# A nanobody against a DnaJ domain-containing protein

We start with a nanobody (VHH) seated on a mostly helical surface of a DnaJ domain-containing protein from Oceanospirillaceae. Nothing here is measured: all structures and outcomes are predicted.

Target, possibly one domain of the protein: MHNPIIAIALATLRKHPTGFDEYTLIKAAEFAGIFDAINSPPELALFQKHFLTMNALYQLQASFWEDEQLYLSISAMHIYLESHLETHLETQHINAADFISSDTTTQTLPQQSRNEALSSYYLDWSQYDNADEASVSQLLNSFWERFLNPQQYNEALAVLEISEQSPDKITIKRQFRQLAAQHHPDKGGDPDTFIAIREAYELLT

Starting binder: QLQLVESGGGLVQAGGSMRLSCAASRNIEFAAMGWHRQAPGKQRELVAKILLDSTNYADSVKGRFTISRDNTKNTVYLQMNSLKVEDTAVYYCAANPSFGPNIYWGQGTQVTVSS

The two are predicted to dock like this:
């Protein structure tokens, strides 16, 4: 229920008006002694630190939205409160689009669904309580095998109907946009086909 | 975001050694890091990976290649010894900075092993 990282995350948000990464928050919590009771083997300990940190962030995201209508954006490499970032960039006369992302059109389609799924996962304490050395090891191995397996890479290219062996990101994005539009559920497209296209794009980019 | 820049590639004689470097723009202490390679006309394959102190290698390079990291320099290395002509490929650095699905790739560095 109470997560002591929440207070540390609030302090970190104040210190970094343009945002910070997960590593920064984990080190701040470590410095504060939050993880001193973790005696797990290294991979399980890393998962536990990661989960506790993300749990605190998603609790904050919910409370910022419910209480203040402010959105906390959460990713491994950039955690920021949108209003703080916008105010800071305006003060520095910096275009927010140039700072945050260069590619906004294709990544917005799955963004809200991904945040909702991640929020559900990290707010569920059973994911923390049930994790053990074996399950974390399997998660890491499965992830590496799935996303680094050359057969999966080639299968993803086939799903996007790309015959080039090493297509550039522009080609991948263009093909994704064409196929996603063609098979979109709003146009009567098959949902399983649309999901496969999205998963192939995410694997390739 | 996370940027990865490989260096250290080039031409080397068979039996020789070479060390590749991958400099990251952000801290990589908790990231899963890997090296892949793609030979001409072949599919990209995993060569080596590292998370914390745990390493894993493709069978074709075991005993010859060593992956390591220096977290103070945000750099991952691939030491390649006893090089063979079949090791000729573009070598790519890859990173996953969390338990999520995002993988970041470098631009690649060419390694050419001459007989």
């Amino acid at each position: 229920m109470h997560n002591p990282i929440i207070a540390i995350a609030l302090a970190t948000l104040r210190k970094h008006p343009t945002g910070f990464d997960e590593y920064t928050l984990i080190k701040a919590a470590e410095f504060a002694g939050i993880f001193d009771a973790i005696n797990s083997p290294p991979e399980l300990a890393l998962f536990q630190k990661h989960f506790l940190t993300m749990n605190a962030l998603y609790q904050l995201q919910a409370s910022f939205w419910e209480d203040e209508q402010l959105y906390l954006s959460i990713s491994a490499m950039h955690i920021y409160l949108e209003s703080h970032l916008e105010t800071h960039l305006e003060t520095q006369h910096i275009n927010a689009a140039d700072f945050i992302s260069s590619d906004t059109t294709t990544q917005t389609l799955p963004q809200q669904s991904r945040n909702e799924a991640l929020s559900s996962y990290y707010l569920d304490w059973s994911q923390y309580d049930n994790a053990d050395e074996a399950s974390v090891s399997q998660l890491l191995n499965s992830f590496w095998e799935r996303f680094l397996n050359p057969q999966q890479y080639n299968e993803a290219l086939a799903v996007l109907e790309i015959s080039e062996q090493s297509p550039d990101k522009i080609t991948i994005k263009r093909q994704f946009r064409q196929l996603a539009a063609q098979h979109h559920p709003d146009k009567g497209g098959d949902p399983d086909t649309f999901i496969a296209i999205r998963e192939a794009y995410e694997l390739l980019t | 975001q996370l940027q990865l820049v490989e260096s250290g590639g080039g031409l080397v004689q068979a039996g020789g050694s070479m060390r590749l470097s991958c400099a990251a723009s952000r801290n990589i202490e908790f990231a899963a890091m890997g090296w892949h390679r793609q030979a001409p006309g072949k599919q990209r394959e995993l060569v080596a990976k590292i998370l914390l102190d745990s390493t894993n290698y493709a069978d074709s390079v075991k005993g010859r290649f060593t992956i390591s990291r220096d977290n103070t320099k945000n750099t991952v290395y691939l030491q390649m010894n006893s090089l063979k002509v079949e090791d000729t490929a573009v070598y790519y650095c890859a990173a996953n900075p969390s338990f999520g699905p995002n993988i970041y790739w470098g631009q690649g560095t060419q390694v050419t092993v001459s007989s």

Numbering is sequential along each chain and follows no antibody scheme. The binder's CDR1 loop pairs R26 with target D21 and rests F30 against target Y23, I26, K27 and L46. In CDR2, L52 meets target P42, E43 and L46. In CDR3, F99 sits among target L46, F47, H50, L139 and L140. Binder A32, K49, N96 and I103 cover an aromatic patch formed by target F143, W144 and F147.

Each mutant is built on and compared with the reference, the best design so far.

## 1. E29W, A32R, N96M

When it comes to E29W, A32R and N96M, predicted binding gets far worse. Binder E29 had a hydrogen bond to target Y23 and a salt bridge to target K27, while A32 and N96 touched the aromatic patch. The mutant cannot be placed reliably, so crowding by the larger side chains is only a guess. We keep the starting design.

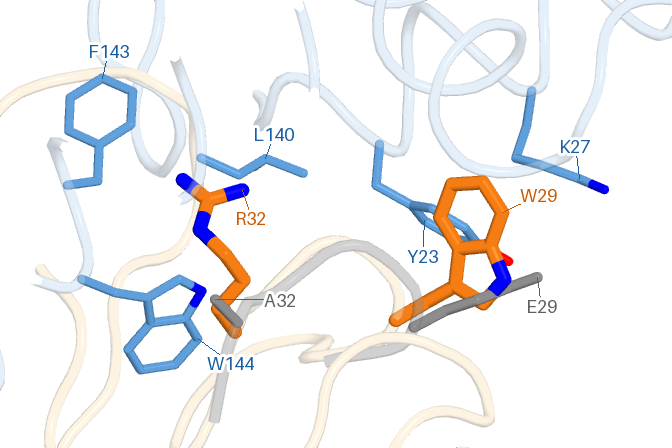
Swaps A32R and E29W, with old side chains in gray, new ones in orange, and target Y23, K27, L140, F143 and W144 in blue. In every panel, a dashed line is a polar contact in that particular model; the text goes by what most predictions agree on, which may be fewer bonds.

## 2. A32V, L51V, I103L

Binding after A32V, L51V and I103L is predicted to be stronger. V32 adds target L140 to its contact with W144, V51 moves from target L140 to E43 and L46, and L103 reaches target W144 as well as F147. The binder shifts, pairing its K49 with target E43 but parting its E29 from target Y23. Fuller hydrophobic packing may explain the gain, and all three swaps enter the reference.

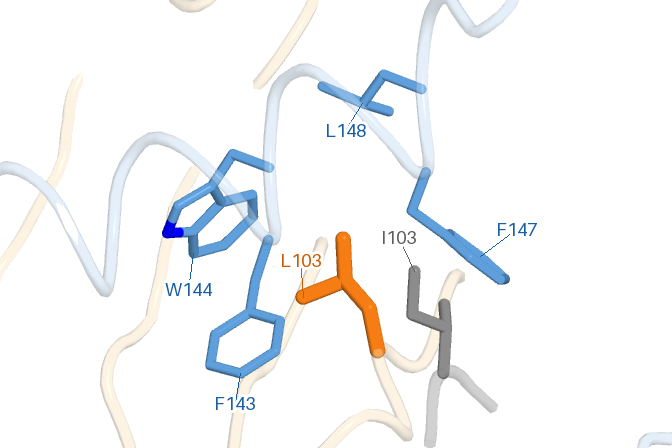
I103L beside target F143, W144, F147 and L148.

## 3. G100H, L103I

Carrying G100H and L103I, the binder is expected to bind much like the reference. G100 only grazed target F143, whereas histidine hydrogen-bonds to target E22 and lies against H50, M54 and A76. I103 adds target F143. These extra contacts do not explain the flat result, and the reference stands.

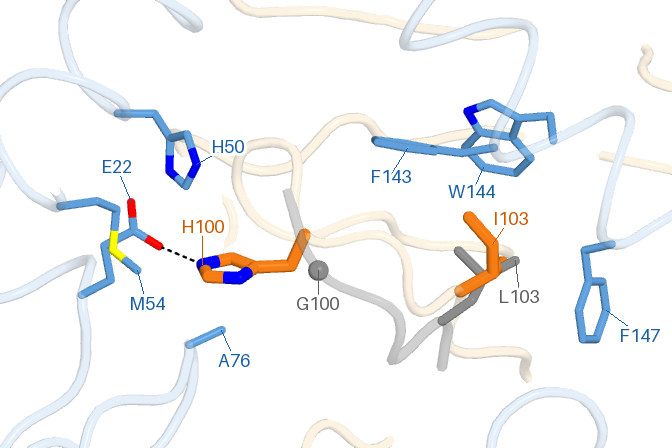
L103I and G100H with target E22, H50, M54, A76 and the aromatic patch.

## 4. V32P, N96G, N102W

Introduced together, V32P, N96G and N102W give a predicted affinity that is severely compromised. V32 had rested on target L140 and W144, N96 had brushed the aromatic patch, and N102 had no steady partner. No trustworthy pose emerges. Proline restricts a backbone and glycine loosens it, so the loops may lose their shape. None is kept.

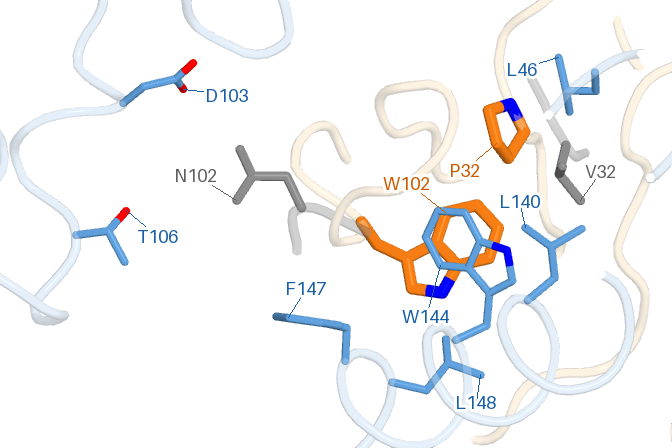
V32P and N102W with target residues including D103, L140, W144 and F147.

## 5. F99S

For F99S, computed affinity is sharply down. The phenylalanine ring filled a pocket lined by target L46, F47, H50, V136, L139 and L140, of which serine reaches only F47. A small polar side chain probably leaves this largely hydrophobic pocket unfilled, so F99 stays.

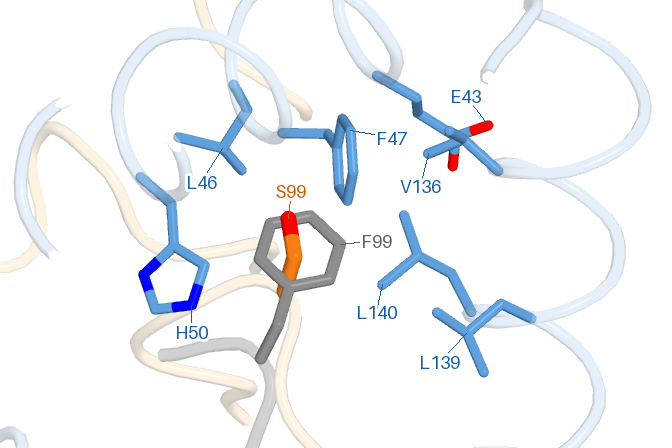
F99S among target L46, F47, H50, V136, L139 and L140.

## 6. G100H

Now, with G100H alone, modelled binding gets worse. Histidine again trades glycine's light touch for target E22, H50, M54 and A76. However, the binder shifts, its K49 loses the salt bridge to target E43, and its V51 leaves target L46. Mutant 3 differs only in having I103, which suggests that isoleucine accommodates the histidine better. The reference is unchanged.

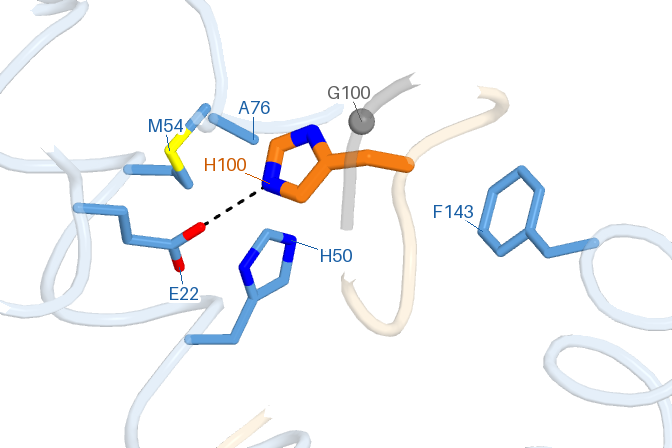
G100H with target E22, H50, M54, A76 and F143.

## 7. V32N, L103I

Predicted binding after V32N and L103I is stronger. Valine offered only nonpolar contact, while asparagine hydrogen-bonds to target W144 and the backbone of target L140, still lying against the tryptophan. I103 spans the whole aromatic patch. Binder E29 also regains target Y23 and moves clear of the like-charged target E30. Satisfying polar groups within a hydrophobic surface plausibly helps, and both swaps are carried forward.

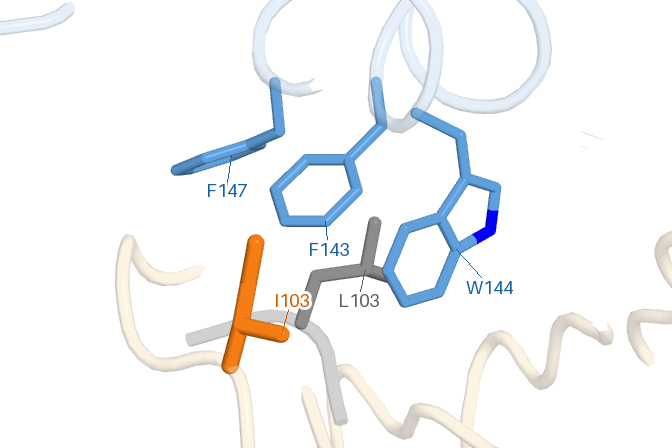
L103I against target F143, W144 and F147.

## 8. N32L, S98T, I103G

Carrying N32L, S98T and I103G, the binder is predicted to bind worse than the reference. L32 touches target L140, F143 and W144, but its side chain cannot form hydrogen bonds. G103 nearly abandons the aromatic patch, and T98, like serine, hardly meets the target. The losses at 32 and 103 could each be responsible. We keep none of the three.

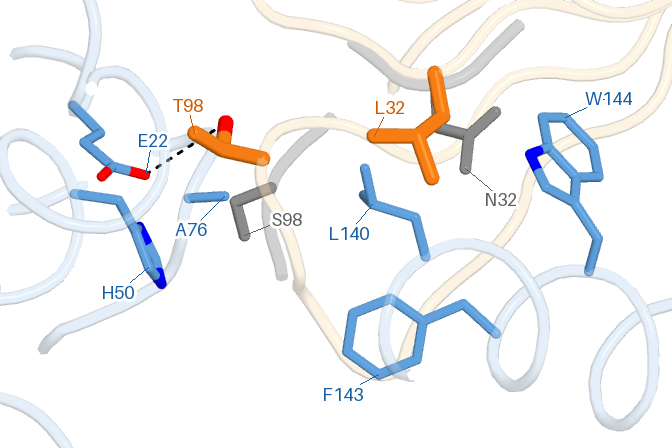
N32L and S98T with target E22, H50, A76, L140, F143 and W144.

## 9. N96I

Introduced into the binder, N96I lowers the computed affinity. Both side chains lie against target F143 and W144, but binder K49 now loses target W144, and binder V51 loses target L140. The branched isoleucine may disturb its neighbours' fit, so N96 stays.

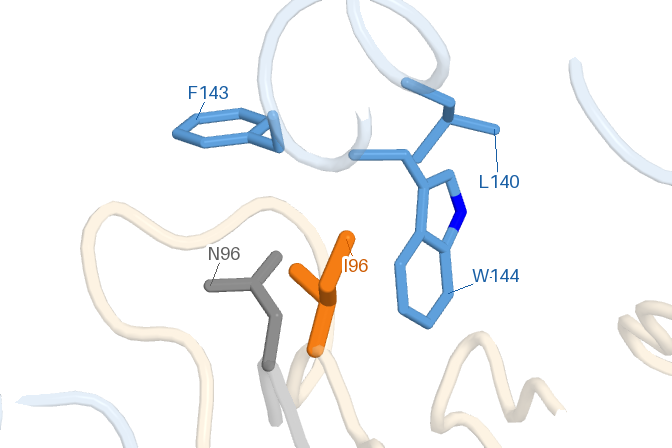
N96I beside target L140, F143 and W144.

## 10. R26S, V51T

The R26S, V51T mutant shows a large drop in predicted affinity. Short, neutral serine gives up arginine's salt bridge to target D21 and its hydrogen bond to the backbone of target M77. The more polar T51 leaves target L140. The binder shifts, bringing its D53 near the like-charged target E43. Either swap could be costly, and neither is kept.

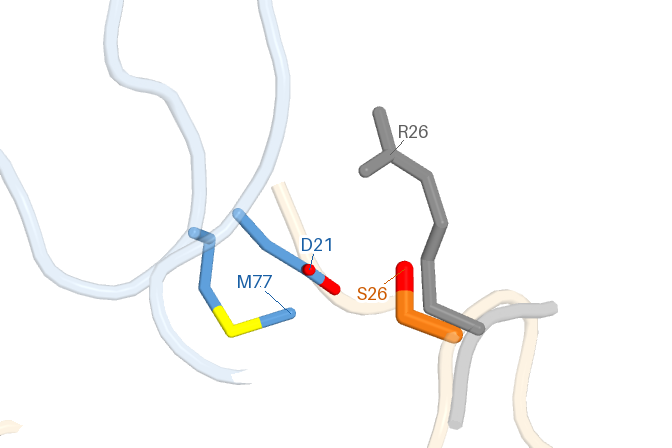
R26S with target D21 and M77.

## 11. E29D, N96G

When it comes to E29D and N96G, predicted binding gets much worse. D29 preserves the contacts with target Y23, but G96 lets go of target F143 and W144. The pose changes, and binder N32 and K49 lose their hydrogen bonds to the target backbone. Glycine looks the likelier cause, though it is not tested alone. The reference stands.

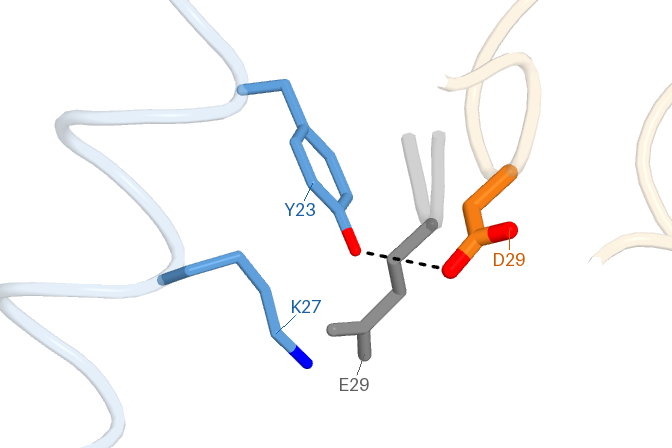
E29D beside target Y23 and K27.

## 12. G100H

Binding after G100H, now alongside N32 and I103, is computed to be stronger. Where glycine skimmed target F143, histidine once more bonds to target E22 and nestles against H50, M54 and A76. Binder P97 also gains target A76. This mutant differs from mutant 3 only by N32, whose hydrogen bonds may steady a pose in which histidine pays off. H100 joins the reference.

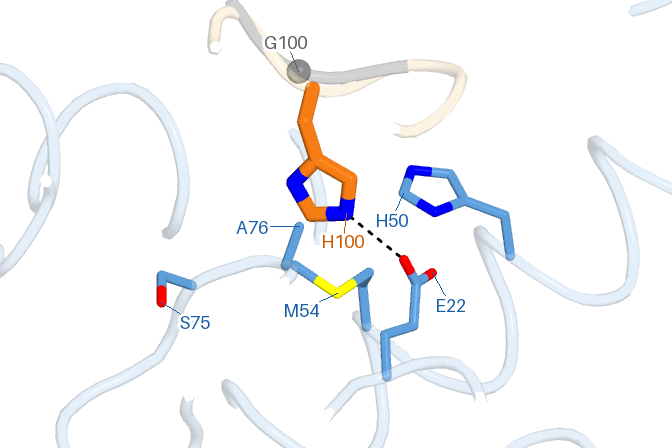
G100H with target E22, H50, M54, S75 and A76.

## 13. S98W

Carrying S98W, the binder is expected to bind far worse than the reference. Serine made only glancing contacts, while tryptophan presses on target L46 and L140, both already used by binder F99. Binder L52 loses target L46, and binder N96 loses target F143. The bulky ring seems to displace useful packing, so S98 stays.

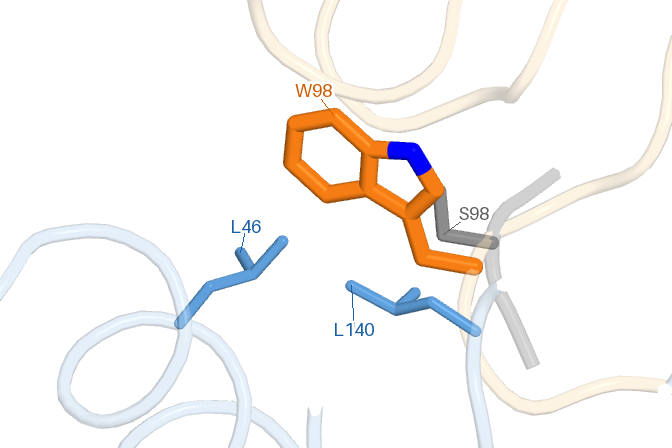
S98W with target L46 and L140.

## 14. F30Y, N102W

Introduced together, F30Y and N102W greatly weaken the predicted affinity. Y30 retains target Y23, I26 and L46 but loses K27, and W102, like the asparagine before it, scarcely touches the target. Binder K49 also leaves target W144. These modest changes do not explain so large a drop. Neither swap is kept.

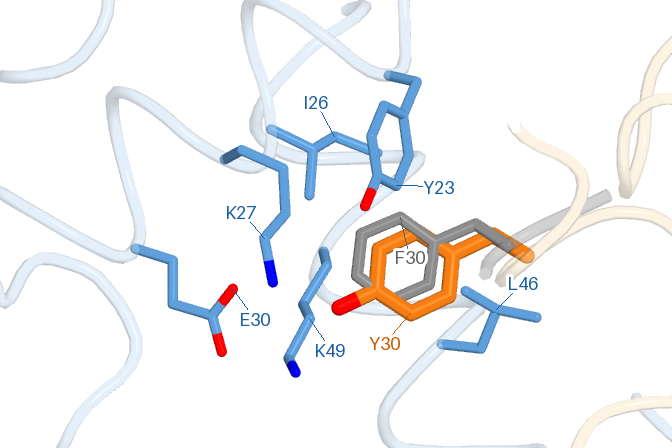
F30Y among target Y23, I26, K27, E30, L46 and K49.

## 15. L52W

For L52W, modelled affinity is down. Tryptophan meets target P42, E43 and L46 just as leucine did, while target F143 exchanges binder N96 for binder P101. The extra bulk finds no new partner and may strain the fit, so L52 stays.

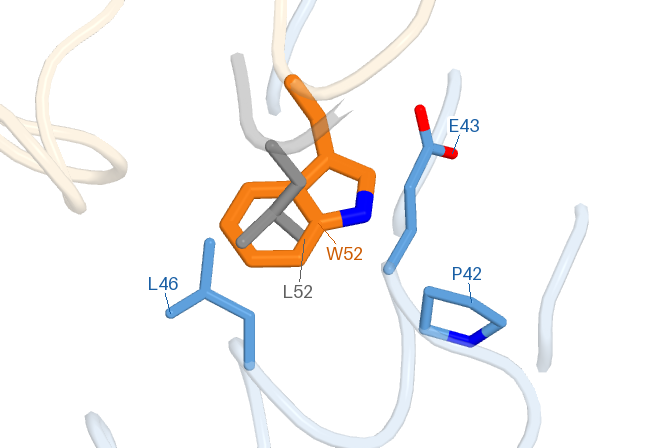
L52W against target P42, E43 and L46.

## 16. K49L, P97V, P101H

With K49L, P97V and P101H, predicted binding gets worse. L49 adds target F147 and L148 but forfeits lysine's hydrogen bond to target N141. V97 loses target M77, and position 101 remains peripheral. Binder F30, L52 and N96 also shed contacts, so scattered losses may outweigh the new packing. The reference is retained.

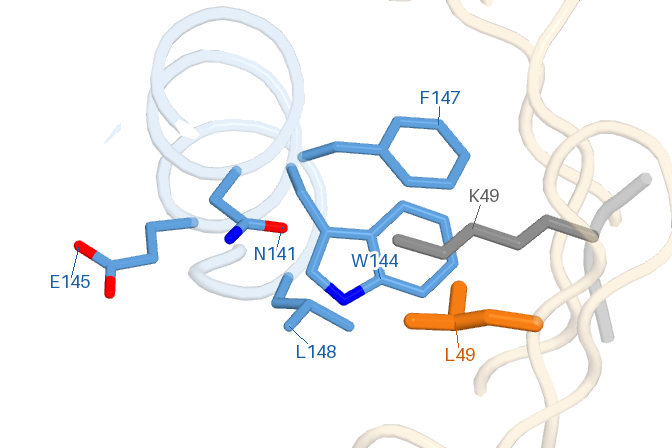
K49L with target N141, W144, E145, F147 and L148.

## What this target wants

The best design is mutant 12, which differs from the start by A32N, L51V and G100H and is predicted to bind far better.

Final binder: QLQLVESGGGLVQAGGSMRLSCAASRNIEFANMGWHRQAPGKQRELVAKIVLDSTNYADSVKGRFTISRDNTKNTVYLQMNSLKVEDTAVYYCAANPSFHPNIYWGQGTQVTVSS

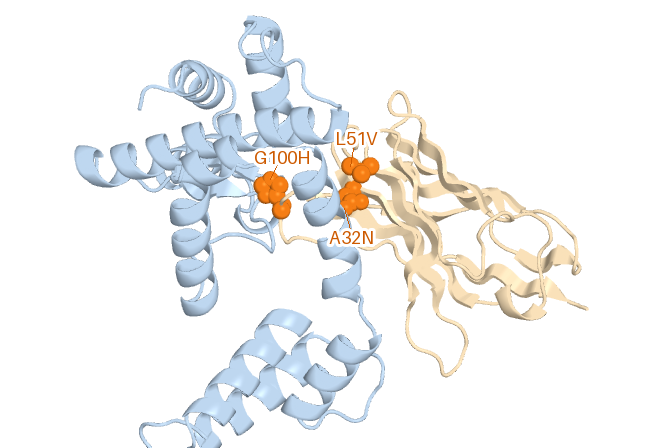
The final complex, with the target in pale blue, the binder in pale orange, and side chains that differ from the start as orange spheres.

The predictions favor phenylalanine at binder position 99, filling the hydrophobic pocket around target L46, F47 and L140. At the aromatic patch they favor mixed chemistry: isoleucine at 103 for packing, asparagine at 32 for hydrogen bonds, and asparagine over isoleucine at 96. Histidine at 100 reaches target E22, but brings a net gain only alongside both N32 and I103.

On the weaker evidence of combined swaps, they also favor keeping binder R26 opposite target D21, F30 against target Y23, and K49 near target N141.

They disfavor tryptophan at 52 or 98, serine at 99, and combinations that put glycine at 96 or 103. Against this target, a new contact is worth judging by what it does to those already in place.